The target is an OmpR/PhoB-type domain-containing protein from the Erythrobacter/Porphyrobacter group.

Target sequence: MNAVLHPDHFSACDVTGPRFREAGDVTLDLFHRDGRVDDRWLGLHPREFALLWRLAQQPGALLTEAQLLAEAWGLPSDTICQSVAACVLRIGVKLDAVGLASLIGTHAEGGYVLVVPAPTDLSGGAGAAGAG

Starting minibinder: NSKRIRRRRKKRRIVRRIYRLENEILRIKNSSGGGLSEETKKELEEILKELKKLRRELAKKFGNSAFIKEFLEELREFIKEVEEIINQ

Computed backbone of the complex, before any changes:
Amino acid sequence: MNAVLHPDHFSACDVTGPRFREAGDVTLDLFHRDGRVDDRWLGLHPREFALLWRLAQQPGALLTEAQLLAEAWGLPSDTICQSVAACVLRIGVKLDAVGLASLIGTHAEGGYVLVVPAPTDLSGGAGAAGAG
Amino acid sequence: NSKRIRRRRKKRRIVRRIYRLENEILRIKNSSGGGLSEETKKELEEILKELKKLRRELAKKFGNSAFIKEFLEELREFIKEVEEIINQ
């Protein structure tokens, strides 16, 4: 999913999947490789975008660090690093600026989940499981 | 304030409907294989008709935003690309 889309290179003929994904109140945009809430871009780093993009593919699904390493970043699932956790924290700071700090949930036994909608008590809820 | 909230919700609904229609066009195109049947071209034309309507509405009601202006320009280019595909 690391295709680079630029305004002067965008072509409907070459796109193999969706351009947009909803992550609660965030609209993720593959063309800009960023997320937007209303008129505000989050300013996501490429790895942060890729991680949110993957989570938004299956809202409510609990994804392990190994899955995110492999499926969001194309890294070996046994990569030893703090990169996923650090990335989630950095995304959280940007989300907090727009009032969406609870969008990414964590699980006690590890893993990350896109929680939709974030301000209700659905953060740990089964509603997160439905989008696959 | 409730007027500002309702205006924001309306803008969000229009924008999300636009991107869902764009995703639908891409899905239809990708599922068509090597060429577009006349039935598929007709389906894409109906979706384009709705996209053009939404583009006009977004421009009229919310076009003073820098982000919306850029969004509308990108949408115009997307529509042009799809029209070229239909007319091949």
């Amino acid at each position: 999913m690391n295709a680079v889309l630029h305004p002067d290179h965008f072509s409907a003929c070459d796109v193999t999947g969706p351009r947009f994904r909803e992550a609660g109140d965030v609209t993720l945009d593959l063309f800009h490789r960023d997320g937007r809430v209303d008129d505000r871009w989050l300013g996501l780093h490429p790895r942060e975008f890729a991680l949110l993009w993957r989570l938004a593919q299956q809202p409510g699904a609990l994804l392990t660090e190994a899955q995110l390493l492999a499926e969001a970043w194309g890294l070996p699932s046994d990569t030893i690093c703090q990169s996923v956790a650090a990335c989630v924290l950095r995304i959280g700071v940007k989300l907090d600026a727009v009032g969406l700090a609870s969008l990414i949930g964590t699980h006690a036994e590890g893993g990350y989940v896109l929680v939709v909608p974030a301000p209700t008590d659905l953060s740990g809820g089964a509603g997160a499981a439905g989008a696959g | 304030n409730s007027k500002r909230i309702r205006r924001r919700r309306k803008k969000r609904r229009i924008v999300r409907r636009i991107y869902r229609l764009e995703n639908e066009i891409l899905r239809i195109k990708n599922s068509s294989g090597g060429g577009l049947s006349e039935e598929t071209k007709k389906e894409l034309e109906e979706i384009l008709k709705e996209l053009k309507k939404l583009r006009r509405e977004l421009a009229k009601k919310f076009g003073n935003s820098a982000f919306i202006k850029e969004f509308l320009e990108e949408l115009r280019e997307f529509i042009k690309e799809v029209e070229e595909i239909i007319n091949q």

All structures and binding effects here are computed, not measured, and may be mistaken.

## Variant 1: R16Y+E74L

R16Y+E74L is predicted to impair binding severely, and the variant cannot be placed reliably. In the starting binder, Arg16 pairs with target Glu22 and hydrogen-bonds to the Gly24 backbone, while Glu74 engages target Arg19 and His32. Neither replacement can form a salt bridge, so either could be responsible.

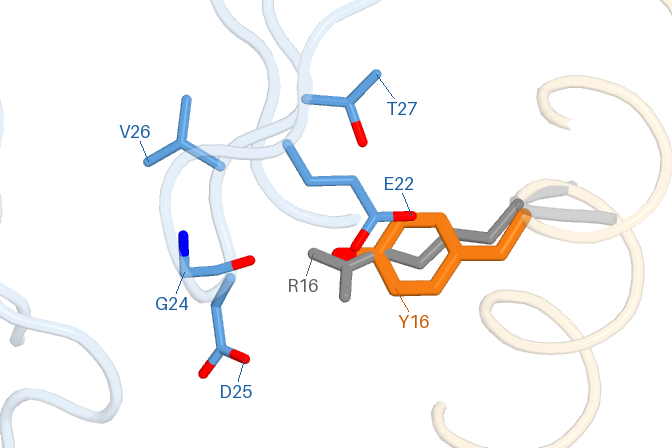
R16Y overlaid on the earlier pose near target Glu22 and Gly24, with the old side chain gray, the new one orange and target residues blue. The close-ups each come from a single predicted structure, whose polar contacts are dashed; a bond that most other predictions lack is treated as absent in the text.

## Variant 2: V15Q+I85K

V15Q+I85K outperforms the starting design in silico and becomes the current lead. Binder Val15 only grazes target Arg36, whereas Gln15 also brushes Asp39. Lys85 gives up isoleucine's contact with target Cys13, and binder Arg8 loses its salt bridge to Asp38. These contacts do not explain the gain.

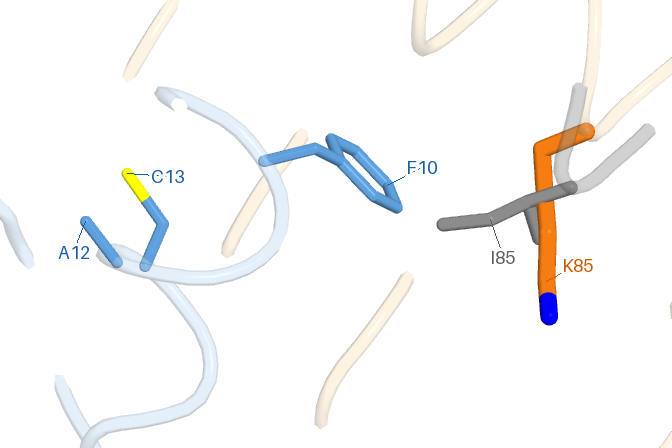
I85K beside target Phe10, Ala12 and Cys13.

## Variant 3: R20T+K29E

R20T+K29E comes out behind in the prediction. Binder Arg20, on helix 1, forms a salt bridge with target Glu22 that the short, neutral threonine cannot replace. Position 29 makes no lasting contact with either side chain. The lost bridge is the likelier cause, though the added negative charge may also matter.

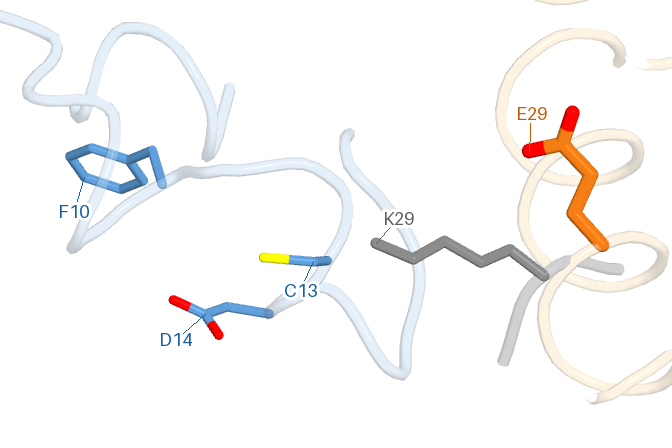
K29E near target Phe10, Cys13 and Asp14.

## Variant 4: V82R

V82R is predicted to be deleterious. Neither valine nor arginine at this helix 3 position holds a contact with the target, but binder Glu74 loses its hydrogen bond to target His32, suggesting an indirect effect.

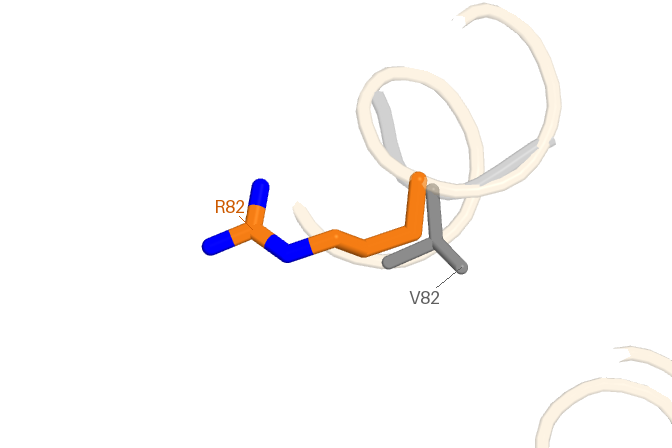
V82R with the old binder overlaid on the new pose and no target residue close enough to draw.

## Variant 5: R12L+E81W

R12L+E81W is predicted to be roughly neutral and is not kept. Binder Arg12 trades a salt bridge with target Asp38 for leucine's faint contact with Asp25. Trp81 lies against target Phe10 and hydrogen-bonds to Ser11, where glutamate had no stable partner. The binder shifts and its Arg8 regains Asp38, so gains and losses may cancel.

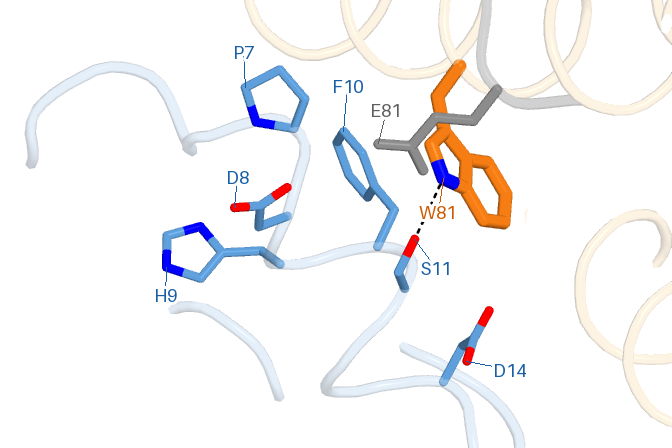
E81W near target His9, Phe10 and Ser11.

## Variant 6: R12L+L26N

R12L+L26N underperforms badly in silico, with no dependable binding mode. Besides the Arg12 bridge to target Asp38, it removes binder Leu26, which rests against target Arg19. Since R12L is tolerated alongside E81W, suspicion falls on putting polar asparagine in a hydrophobic contact, although Trp81 could have masked a cost.

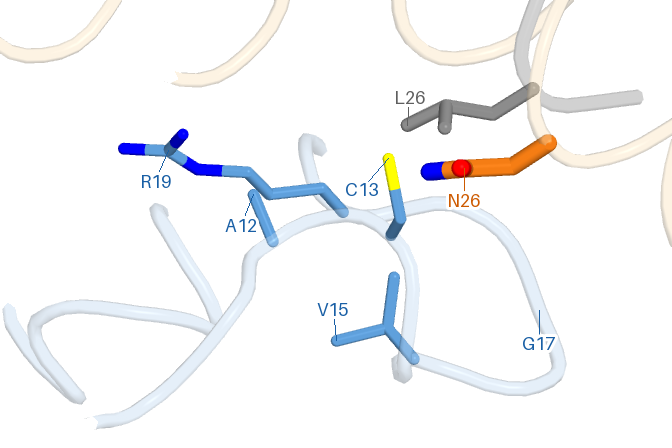
L26N near target Val15, Gly17 and Arg19.

## Variant 7: K10L

K10L is predicted to improve binding and joins the current lead. Neither residue at this helix 1 position engages the target, but binder Arg16 gains a hydrogen bond to the target's Asp25 backbone. Leucine may steady the helix by thinning a crowded run of positive charges.

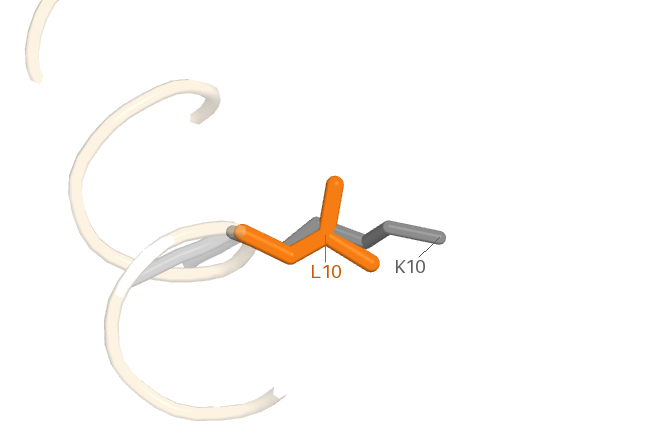
K10L, with no target residue close enough to draw.

## Variant 8: E22Q

E22Q comes out far behind in the prediction, and its placement becomes uncertain. Binder Glu22, on helix 1, forms a salt bridge with target Arg19 and leans on Phe20. Glutamine keeps nearly the same shape without the charge, which points to the ion pair as the important feature.

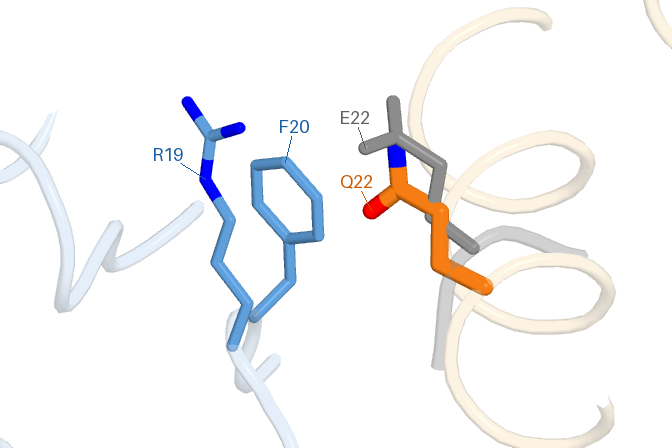
E22Q overlaid on the earlier pose beside target Arg19 and Phe20.

## Variant 9: Y19N

Y19N is predicted to be strongly deleterious. Binder Tyr19 covers target Phe20, Thr27 and Arg36 and hydrogen-bonds to Arg36, while asparagine reaches only Phe20. The pose moves, and binder Phe67 loses target Arg36, Asp39 and Trp41. The tyrosine ring appears to seat helix 3 as well as its own helix.

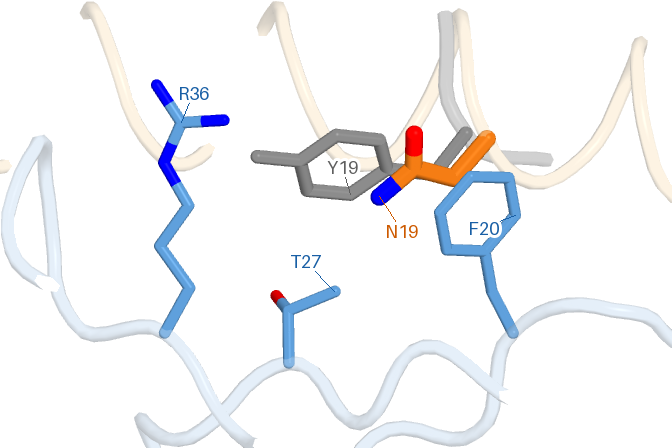
Y19N among target Phe20, Thr27 and Arg36.

## Variant 10: L26I+N30Q

L26I+N30Q underperforms the current lead in silico. Binder Leu26 sits against target Val15 and Arg19, and Asn30 touches Thr16 and hydrogen-bonds to the Val15 backbone. Both replacements merely skim this loop, and the salt bridges from binder Arg20 and Glu22 disappear. The loop seems sensitive to side-chain shape even when chemistry is conserved.

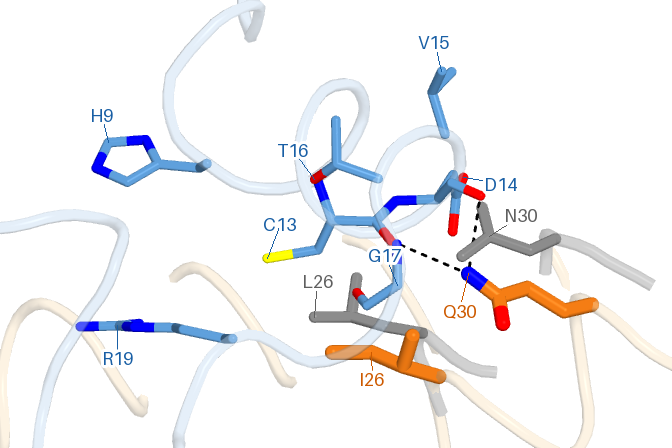
L26I+N30Q near target Val15, Thr16, Gly17 and Arg19.

## Variant 11: E74K+F78L

E74K+F78L is predicted to impair binding greatly, leaving no trustworthy pose. Binder Glu74 pairs with target Arg19 and hydrogen-bonds to His32, whereas Phe78 has no persistent contact in the current lead. Lysine would bring a like charge toward Arg19, a plausible cause, though F78L could also disturb the binder's fold.

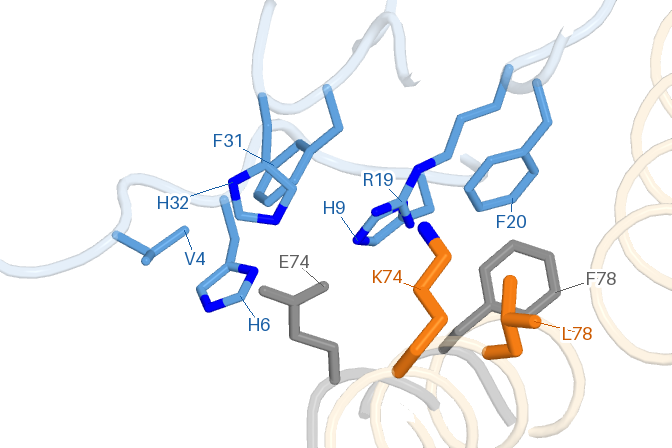
E74K+F78L overlaid on the earlier pose near target Arg19, Phe31 and His32.

## Variant 12: N30Q

On its own, N30Q comes out far behind in the prediction. Binder Gln30 still touches target Thr16, but its backbone hydrogen bond moves from Val15 to Gly17. The pose shifts, and binder Glu22 loses target Arg19. One extra methylene may be enough to misalign helix 1.

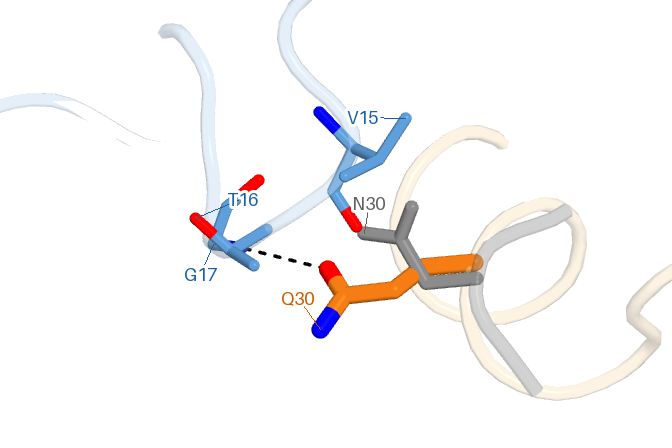
N30Q beside target Val15, Thr16 and Gly17.

## Variant 13: Y19N+N30Q

Y19N+N30Q underperforms heavily in silico, as each mutation does alone. Binder Asn19 again retains only target Phe20, and Phe67 loses Arg36 and Asp39. Gln30 now hydrogen-bonds to the target backbone at both Val15 and Gly17, but that apparently cannot offset the missing tyrosine contacts.

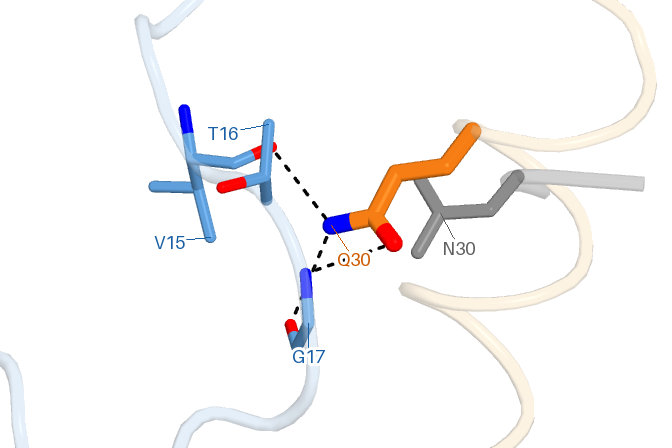
N30Q, in the double mutant, beside target Val15, Thr16 and Gly17.

## Variant 14: R16N+N30Q

R16N+N30Q is predicted to be highly deleterious, and no credible pose emerges. Binder Arg16 reaches target Glu22 and the Gly24 and Asp25 backbone, a span probably beyond asparagine. Because N30Q is already costly alone, the share due to R16N is unclear.

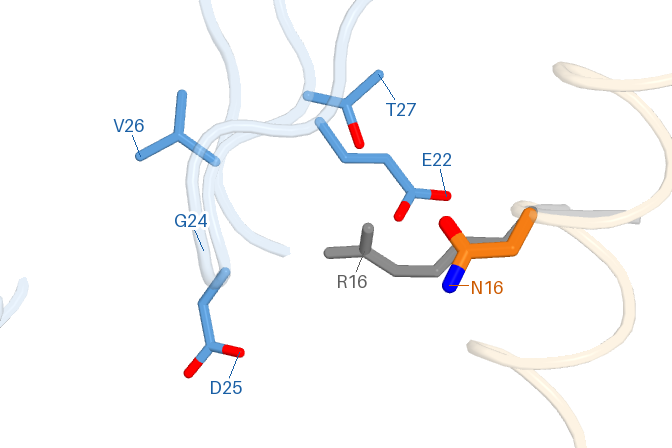
R16N overlaid on the earlier pose near target Glu22, Gly24 and Asp25.

## Variant 15: E70K+F71Q

E70K+F71Q comes out ahead in the prediction and is carried into the current lead. On helix 3, position 70 stays clear of the target, and position 71 only grazes target Arg36 before and after. Binder Gln15 gains a hydrogen bond to target Asp39, while Arg16 loses its bond to the Asp25 backbone. Added positive charge may suit this acidic target, but neither mutation can be credited separately.

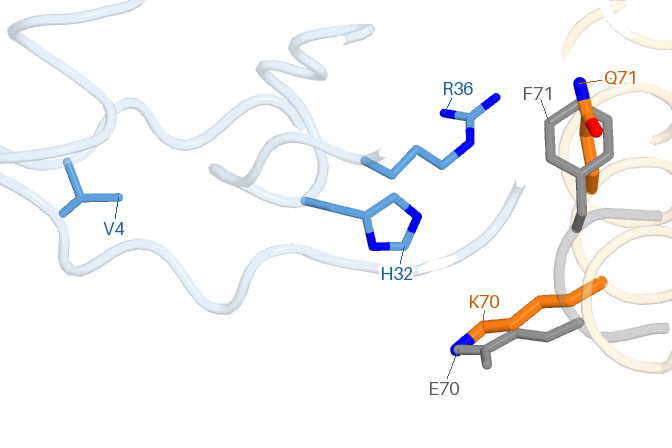
E70K+F71Q near target Val4, His32 and Arg36.

## Variant 16: R16N+S65T

R16N+S65T is predicted to impair binding sharply, and the complex cannot be modelled with confidence. Binder Arg16 lies against target Glu22 and hydrogen-bonds to the Gly24 backbone, while Ser65 occupies a loop with no regular target contact. Losing arginine's reach is the more probable cause.

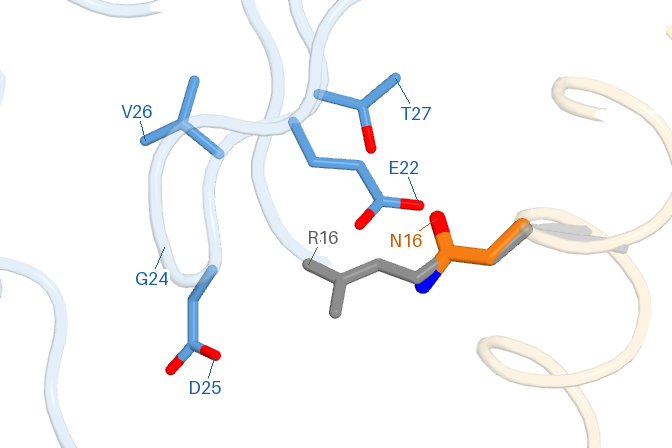
R16N overlaid on the earlier pose near target Glu22, Gly24 and Thr27.

## Variant 17: Y19R+E74R

Y19R+E74R underperforms by a wide margin in silico. Binder Arg19 keeps tyrosine's contacts with target Phe20 and Thr27, adding a hydrogen bond to Thr27 and a salt bridge to Glu22, but loses Arg36. Binder Arg74 abandons target Arg19 and His32. The pose shifts, and binder Gln15, Arg20 and Phe67 each lose a contact. Both mutations introduce positive charge where a target arginine was engaged, so repulsion may contribute.

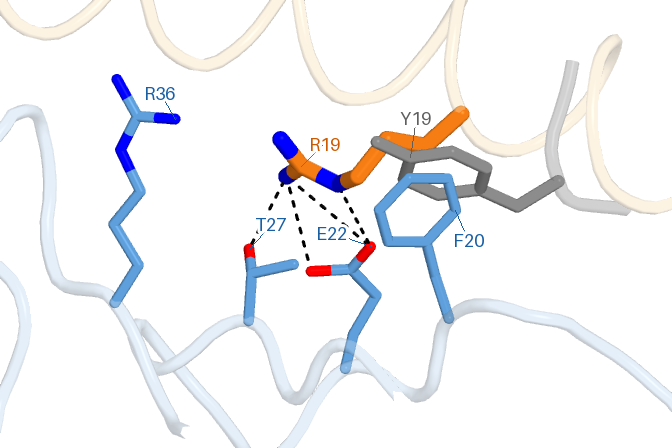
Y19R among target Phe20, Glu22, Thr27 and Arg36.

## The final design and what the target favors

The best design carries K10L+V15Q+E70K+F71Q+I85K and far outperforms the start in silico, with a confidently predicted interface.

Final sequence: NSKRIRRRRLKRRIQRRIYRLENEILRIKNSSGGGLSEETKKELEEILKELKKLRRELAKKFGNSAFIKKQLEELREFIKEVEEKINQ

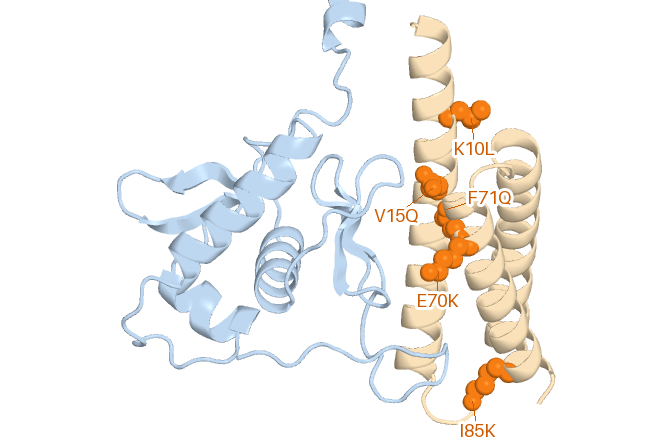
The final complex, with the target pale blue, the binder pale orange and side chains that differ from the start as orange spheres.

The predictions favor keeping the center of helix 1 intact. Single mutations support an aromatic, hydrogen-bonding tyrosine at binder position 19 against target Phe20, Thr27 and Arg36, an acid at 22 facing target Arg19, and a short amide at 30 beside the Thr16 loop. Paired mutations suggest, less firmly, arginines at 16 and 20 near target Glu22, leucine at 26, and glutamate at 74 for target Arg19 and His32.

Other modelled contacts complete the interface. Binder Arg8, Lys11, Arg12 and Gln15 meet the acidic patch of target Asp25, Asp38 and Asp39, and Asn23 hydrogen-bonds to the target backbone at Arg19 and Phe20. Binder Phe67 covers target Arg36, Asp39 and Trp41, while Phe78, Glu81 and Val82 gather around target Phe10.

The predicted gains all come from mutations at or beyond the edge of the interface, although V82R shows that such sites can also carry a cost. The predictions favor exploring that rim while avoiding a smaller residue at binder position 19, a longer one at 30, or neutralized or reversed charges facing target Arg19 and Glu22.